The target was U2 small nuclear ribonucleoprotein A' from Pezizomycotina: MRLTAELITNSLSYINPLKERELDLRGNKIPTLENLAPALHNDALDLTDNALTSLSNFPLFPRITSLYCARNRISHISPSLGKSLPKLSTLVLTENSLSDLSDLAPLRSCAKLVYLTVLENPVAAKEHYRLWIIFLLPSVRHLDFIRVRDAERTASRELFGTLVAPTDTARKILQQTTGRPLPVADGDGGEPPAKRMKVRMTDEERKRVEQMVRDATSLKEIERLERMIAEGRVPG

The starting design was an 84-residue minibinder: STQSEENVEMWKRILENDLEDFKSRIEALGYITDRQRDLIEQIEALFERLSHMDIYDEDYKDILDEIEFLVDELERQVNLSEAA

Backbone model:
Amino acid sequence: MRLTAELITNSLSYINPLKERELDLRGNKIPTLENLAPALHNDALDLTDNALTSLSNFPLFPRITSLYCARNRISHISPSLGKSLPKLSTLVLTENSLSDLSDLAPLRSCAKLVYLTVLENPVAAKEHYRLWIIFLLPSVRHLDFIRVRDAERTASRELFGTLVAPTDTARKILQQTTGRPLPVADGDGGEPPAKRMKVRMTDEERKRVEQMVRDATSLKEIERLERMIAEGRVPG
Amino acid sequence: STQSEENVEMWKRILENDLEDFKSRIEALGYITDRQRDLIEQIEALFERLSHMDIYDEDYKDILDEIEFLVDELERQVNLSEAA
């Protein structure tokens, strides 16, 4: 469904547990962000279960602090995202199509980002994925439901440096984002790339693993279960 | 439940798991400092307050913020003891 002013006006707006005004745009098959002017008074947008391929086309949105974009097809992030969303502190990108470490580099413009999840994206399986995000986003304290530790910040600085003084390793990845064209929308718009590394679980397996995550009592157990979900494996 | 509700619940669980990890690491050291004991007691009291609150209560988020601050301090104190 096209994102229209009428859709926004007819959508539920309420005060969420974080005391933010949240607009519910879930499950509307929205392919592209547009016509956001009627939504500018909201603090949070819930875009879960849409068909977005790019996190882009935001106007200046001075109030937004939270953006929920789970279960879309996002493979591209605008380099200007942080300038459009100067107060963005929470970003949920669970179950999207970000595949390379360089695809995450635009997030460095979001200087106030505190909470980020990129679980269930191909990029989450890449070597040094977590330290790469810690390098890009010094402000992030919660990454993929795991608090960022001081030891991880030290390890990230050793491997990648800082944004103002990156290592050769970091510079190589950052240079890959230069000159990369925006993804061209394919004709079917909704088909995931066939070469995705994710393995699909059965519904029964997924429900069982989700219950195990709910019952988990340690970060190591949560990390193990989430890694298994990302690989498409079932414990036991 | 909404995505914001799920995020707050997961945030609380992460902090609970962190506290249990630090308590286990203190137990492995075989001693506890006065500072560590005070921090644990404060954190546990705040979690007890949360257990009687609805996620939409006015103070819920502020209590989670305070717990996170105290858990960060507890981590520093445990790291100091482990390095000694």

The site combined a largely nonpolar surface, including target Pro17, Leu18, Tyr68 and Phe145, with a basic patch formed by Arg141, Arg147 and Arg149. The binder laid the start of helix 1 across the former and met the latter with acidic residues from helices 1 and 3. All structures and binding outcomes here were predicted, with no affinity measurements behind them. Each mutant was made from and compared with the best design so far, called the reference.

The first edit, Asn7Leu, replaced a helix 1 residue that only grazed target Tyr68, Thr90, Val92, Tyr115 and Phe145. The mutant was predicted to bind far better and became the reference. Leu7 settled against target Leu18 and binder Ile14 reached target Arg147, although binder Glu68 lost its salt bridge to target Arg141. Leucine probably suited these nonpolar surroundings better than an amide, which is costly to bury without hydrogen-bond partners.

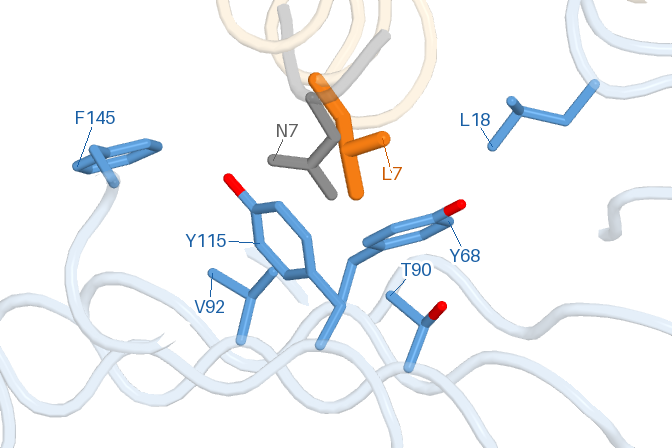
Asn7Leu is shown with the old side chain in gray, the new one in orange, and target Leu18, Tyr68, Thr90, Val92, Tyr115 and Phe145 in blue. Here and below, any dashes link polar atoms that lie close in one sampled model; the discussion ignores those that don't recur across predictions.

Asp54Thr changed a loop residue with no lasting target contact. The edit was predicted to be neutral and was not kept. Threonine found no partner either, so the charge here apparently mattered little.

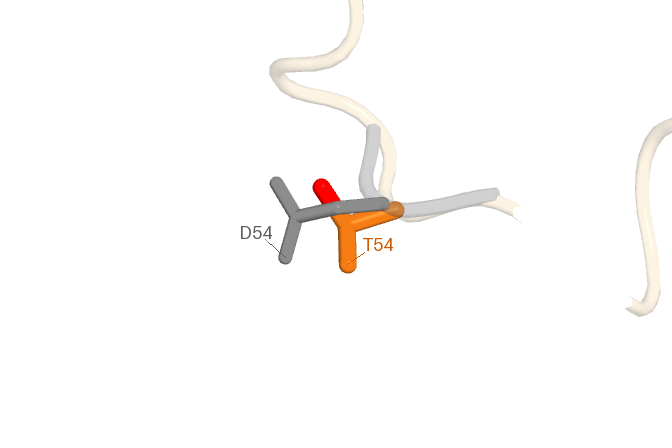
Asp54Thr is shown with the old binder laid onto the new pose and no target residue close enough to draw.

Ser4Leu and Leu7Ile came together. Ser4 had rested against target Asn16 and Tyr68 and hydrogen-bonded to Glu22, while Leu7 had contacted target Leu18. Predicted binding was far worse, and the pair was dropped. The binder could not be placed reliably, leaving its new contacts unknown. Leucine lacks serine's hydroxyl, and isoleucine branches nearer the backbone than leucine, so either edit could have spoiled the fit.

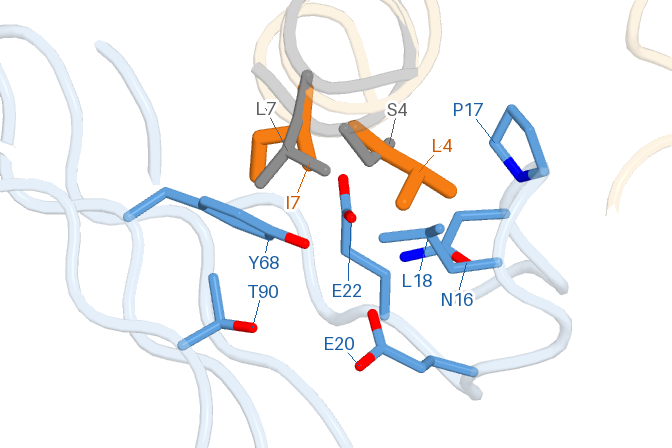
Ser4Leu and Leu7Ile are laid onto the earlier pose, near target residues including Asn16, Leu18, Glu22 and Tyr68.

Ser1Met altered the binder's first residue, which only brushed target Arg26. No real change in binding was predicted, and the reference stood. Methionine stayed just as peripheral, and a new contact between binder Arg13 and target Ile222 brought no evident benefit.

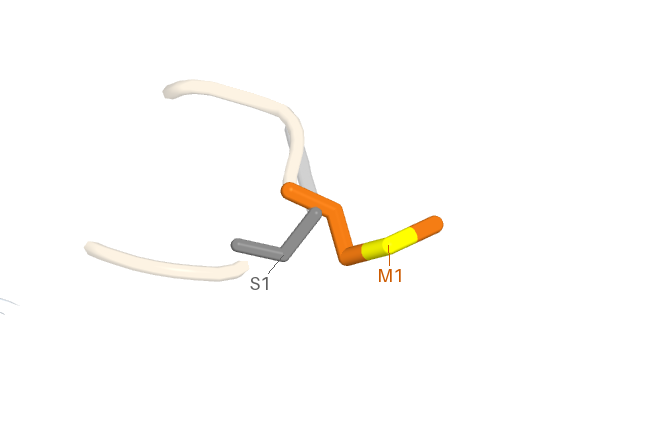
Ser1Met is shown with the old binder laid onto the new pose and no target residue within drawing range.

Glu5Asp shortened a helix 1 side chain that lay against target Pro17. This mutant was predicted to bind far worse and was discarded. Aspartate kept the charge but scarcely reached the proline, suggesting that glutamate's extra methylene was needed to meet the ring.

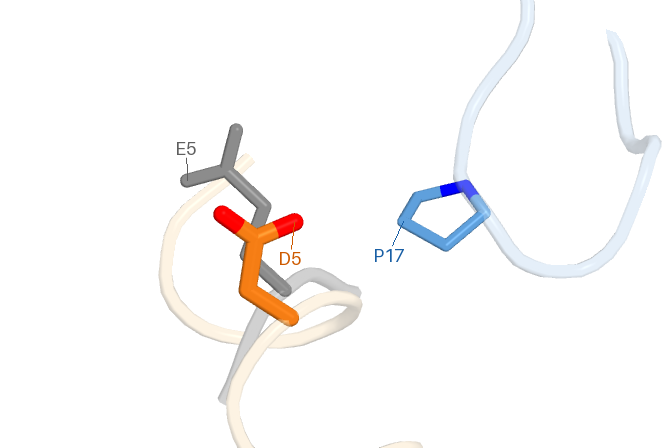
Glu5Asp is shown beside target Pro17.

In helix 3, Glu68Ala removed a carboxylate that hydrogen-bonded to target His142. The edit was predicted to be strongly deleterious and was not kept. Alanine made no stable contact and the binder shifted, separating its Leu7 from target Leu18 and its Ile14 from target Arg147. Target Arg149 gained a salt bridge with binder Asp21, but also a like-charged neighbor in binder Arg25. Glu68 probably helped position the whole interface.

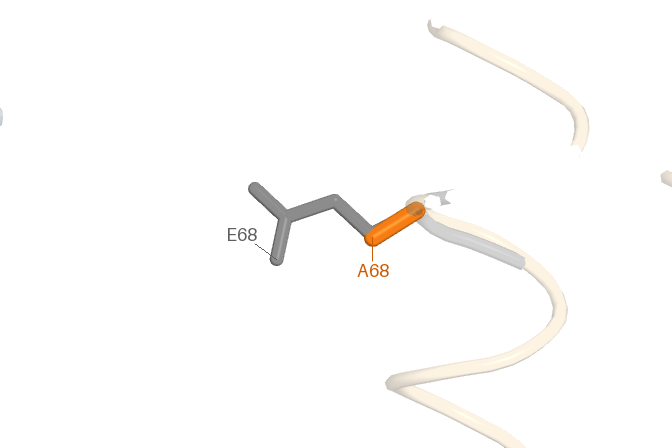
Glu68Ala is shown with the old binder laid onto the new pose and no target residue near enough to include.

The next mutant combined Ser1Met with Glu9Ile. Ser1 had grazed target Arg26, and Glu9 in helix 1 had no regular partner. The pair was predicted to bind better and became the reference. Met1 still grazed Arg26, and Ile9 lightly touched target Glu226. Farther along, target Arg149 gained a salt bridge with binder Asp21 and packing from binder Phe22, while drawing near binder Arg25. Since Ser1Met alone had appeared neutral, Glu9Ile was the likelier contributor, alone or with Met1, though its own faint contact explained little.

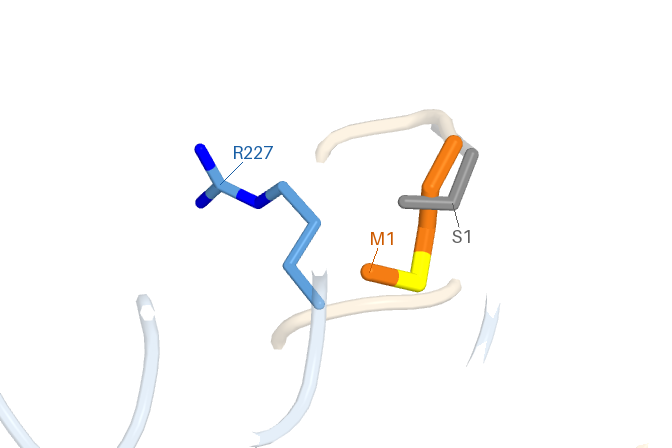
Ser1Met is shown near target Arg227, with the old binder laid onto the new pose.

Asp54Thr was then tried on this reference, where the loop aspartate still lacked a steady partner. The prediction was again neutral, and the edit was left out. Thr54 remained unengaged, while the pose moved and binder Tyr56 parted from target Asn16 at no apparent net cost.

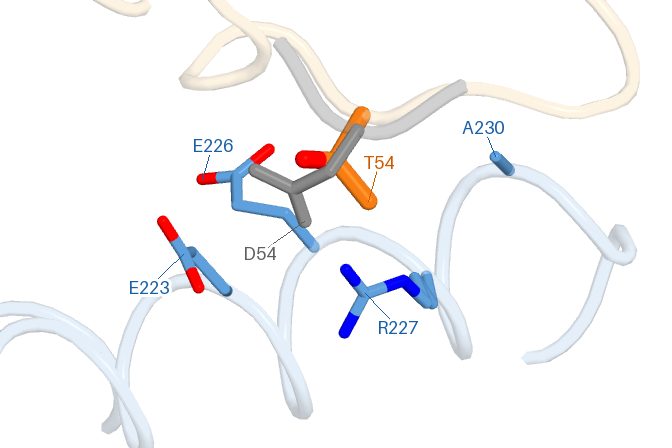
Asp54Thr is shown with target Glu223, Glu226, Arg227 and Ala230, with the old binder laid onto the new pose.

Glu6Ile and Met10Lys changed two helix 1 residues, the first without a stable contact and the second resting on target Phe145. The mutant was predicted to bind about as well as the reference, which stayed. Ile6 found no partner, Lys10 still lay against Phe145, and binder Asp21 and Arg25 left target Arg149. Lysine's hydrocarbon stem may have stood in for methionine on the aromatic ring.

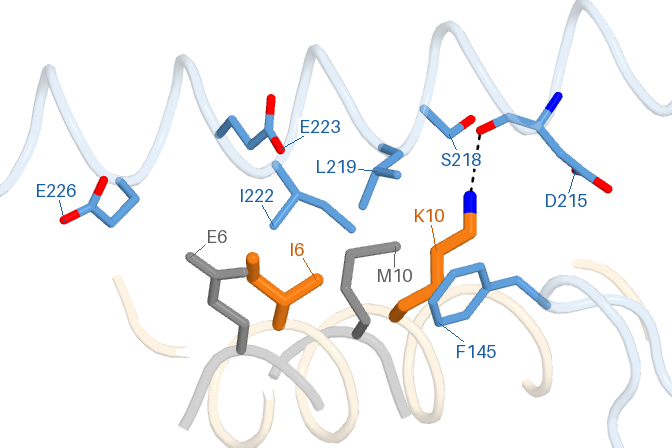
Glu6Ile and Met10Lys are shown with target residues including Phe145, Leu219 and Ile222.

Glu5Trp was paired with Glu68Thr, replacing the binder's contact with target Pro17 and its hydrogen bond to target His142. Far worse binding was predicted, and neither edit was retained. No dependable pose emerged, so contacts could not divide the blame, but both positions had already seemed sensitive.

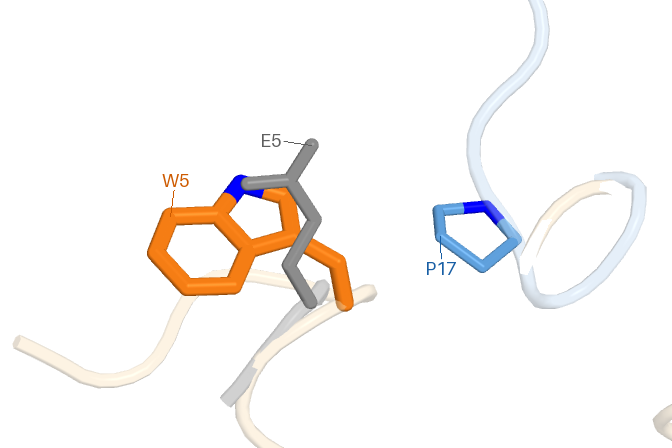
Glu5Trp is laid onto the earlier pose beside target Pro17.

Phe22Leu and Glu75His altered two partners of target Arg149: Phe22 leaned on it from helix 1, and Glu75 formed a salt bridge from helix 3. Together they were predicted to be deleterious and were dropped. Leu22 lost contact and His75 only skimmed the arginine. In the shifted pose, binder Asp21 and Arg25 also left it, and binder Asp72 lost a salt bridge to target Arg141. Arginine pairs well with aromatic rings and carboxylates, so either loss could have mattered.

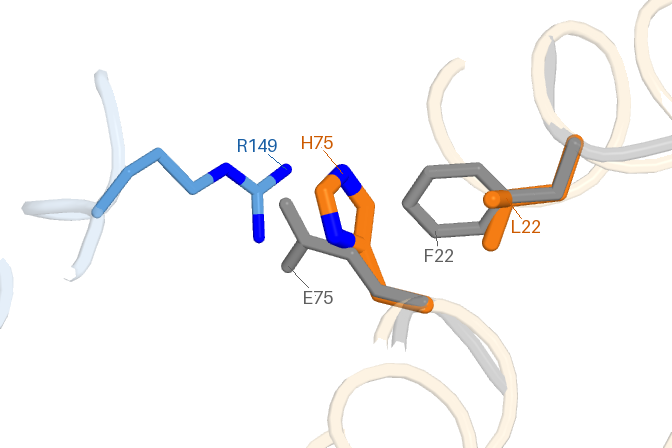
Phe22Leu and Glu75His are shown around target Arg149, with the old binder laid onto the new pose.

Glu5Trp alone next replaced the glutamate lying against target Pro17. It was predicted to bind far worse and was set aside. Despite its size, tryptophan hardly met the proline, and the binder moved, withdrawing its Asp21, Phe22 and Arg25 from target Arg149. Taken with Glu5Asp, this suggested a need for glutamate's particular reach and shape.

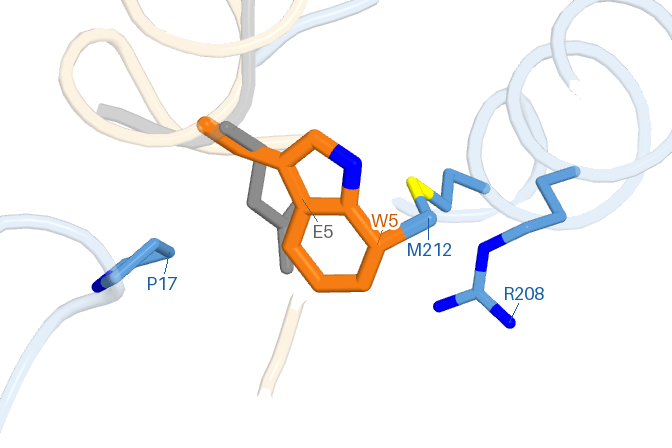
Glu5Trp is shown with target Pro17, Arg208 and Met212, with the old binder laid onto the new pose.

Ile14Ser put a small polar residue in helix 1 where isoleucine had nestled against target Phe145 and Arg147. The edit was predicted to be beneficial and was carried forward. Ser14 hydrogen-bonded to the backbone of Arg147, and binder Glu6, Trp11 and Asp18 gained packing against target Phe145, Tyr115 and Arg147, respectively. The hydroxyl probably satisfied an exposed backbone group, while the smaller side chain may have let the helix sit closer.

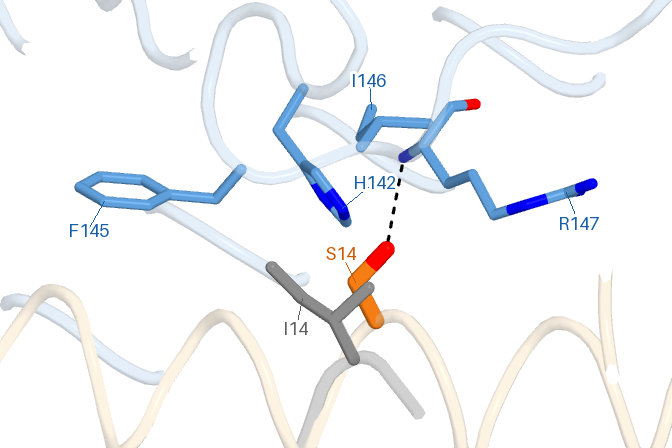
Ile14Ser is shown with target His142, Phe145, Ile146 and Arg147.

Leu15Gln came with Glu68Arg. Leu15 had only brushed target Arg147, whereas Glu68 now formed a salt bridge with target Arg141 and both lay against and hydrogen-bonded to target His142. The mutant was predicted to bind worse, so the reference held. Gln15 merely grazed His142, Arg68 did the same to Arg141, and binder Glu6 left target Phe145. Reversing a charge beside the basic patch was a plausible cause, though the edits were not separated.

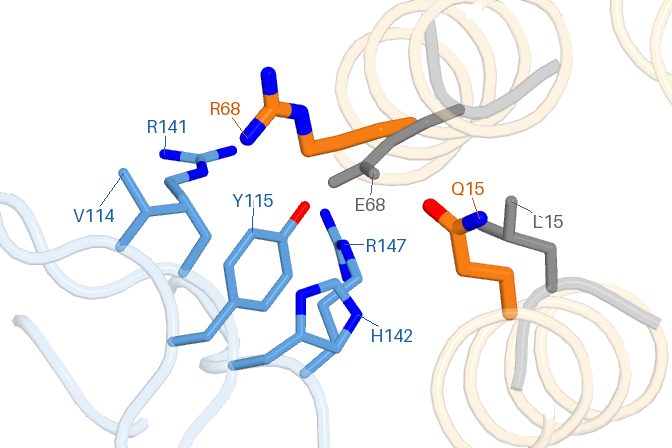
Leu15Gln and Glu68Arg are shown with target Val114, Tyr115, Arg141, His142 and Arg147.

Ile9Asn replaced a residue that by now had no persistent target contact. Its predicted effect was neutral, and isoleucine stayed. Asn9 was equally unengaged, and binder Glu6 lost contact with target Phe145. Position 9 apparently did not need a hydrophobic residue, so the earlier gain may have owed more to removing glutamate.

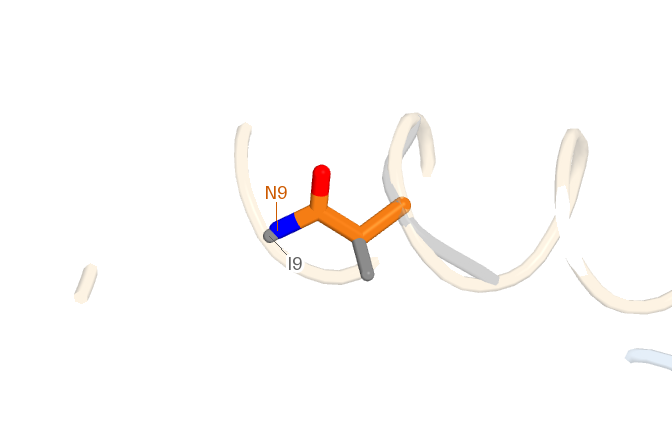
Ile9Asn is shown with the old binder laid onto the new pose and no target residue close enough to draw.

The best design overall carried Ser1Met, Asn7Leu, Glu9Ile and Ile14Ser, had a confidently modelled interface, and was predicted to bind far better than the start: MTQSEELVIMWKRSLENDLEDFKSRIEALGYITDRQRDLIEQIEALFERLSHMDIYDEDYKDILDEIEFLVDELERQVNLSEAA

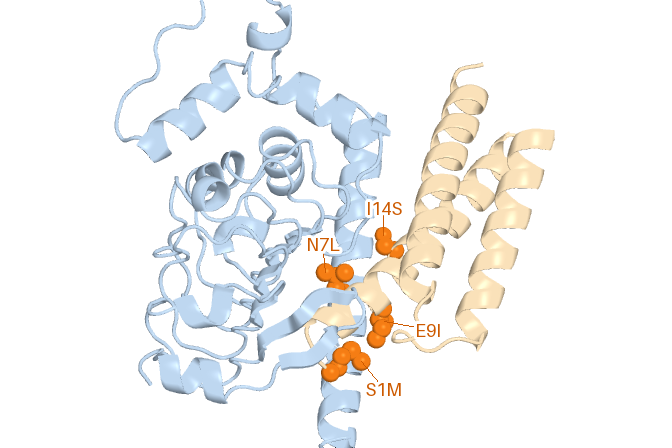
The whole final complex is shown with the target in pale blue, the binder in pale orange, and side chains that differ from the start as orange spheres.

For this target, the predictions favored leucine at binder position 7, against target Leu18 and Tyr115, and a small hydrogen-bonding serine at 14, beside the backbone of target Arg147. They also favored keeping glutamate at 5 to reach target Pro17, and at 68 to engage target Arg141 and His142. Binder Asp18, Asp21 and Asp72 supplied further salt bridges to the basic patch, though they were never edited. Paired edits gave less certain support for keeping binder Ser4 near target Glu22, and an aromatic residue at 22 and an acid at 75 near target Arg149. Binder positions 1, 6, 9, 10 and 54 tolerated the changes tried. The predictions argued against shortening or greatly enlarging residue 5, removing the carboxylate at 68, and assuming that a larger hydrophobic side chain would always fit better.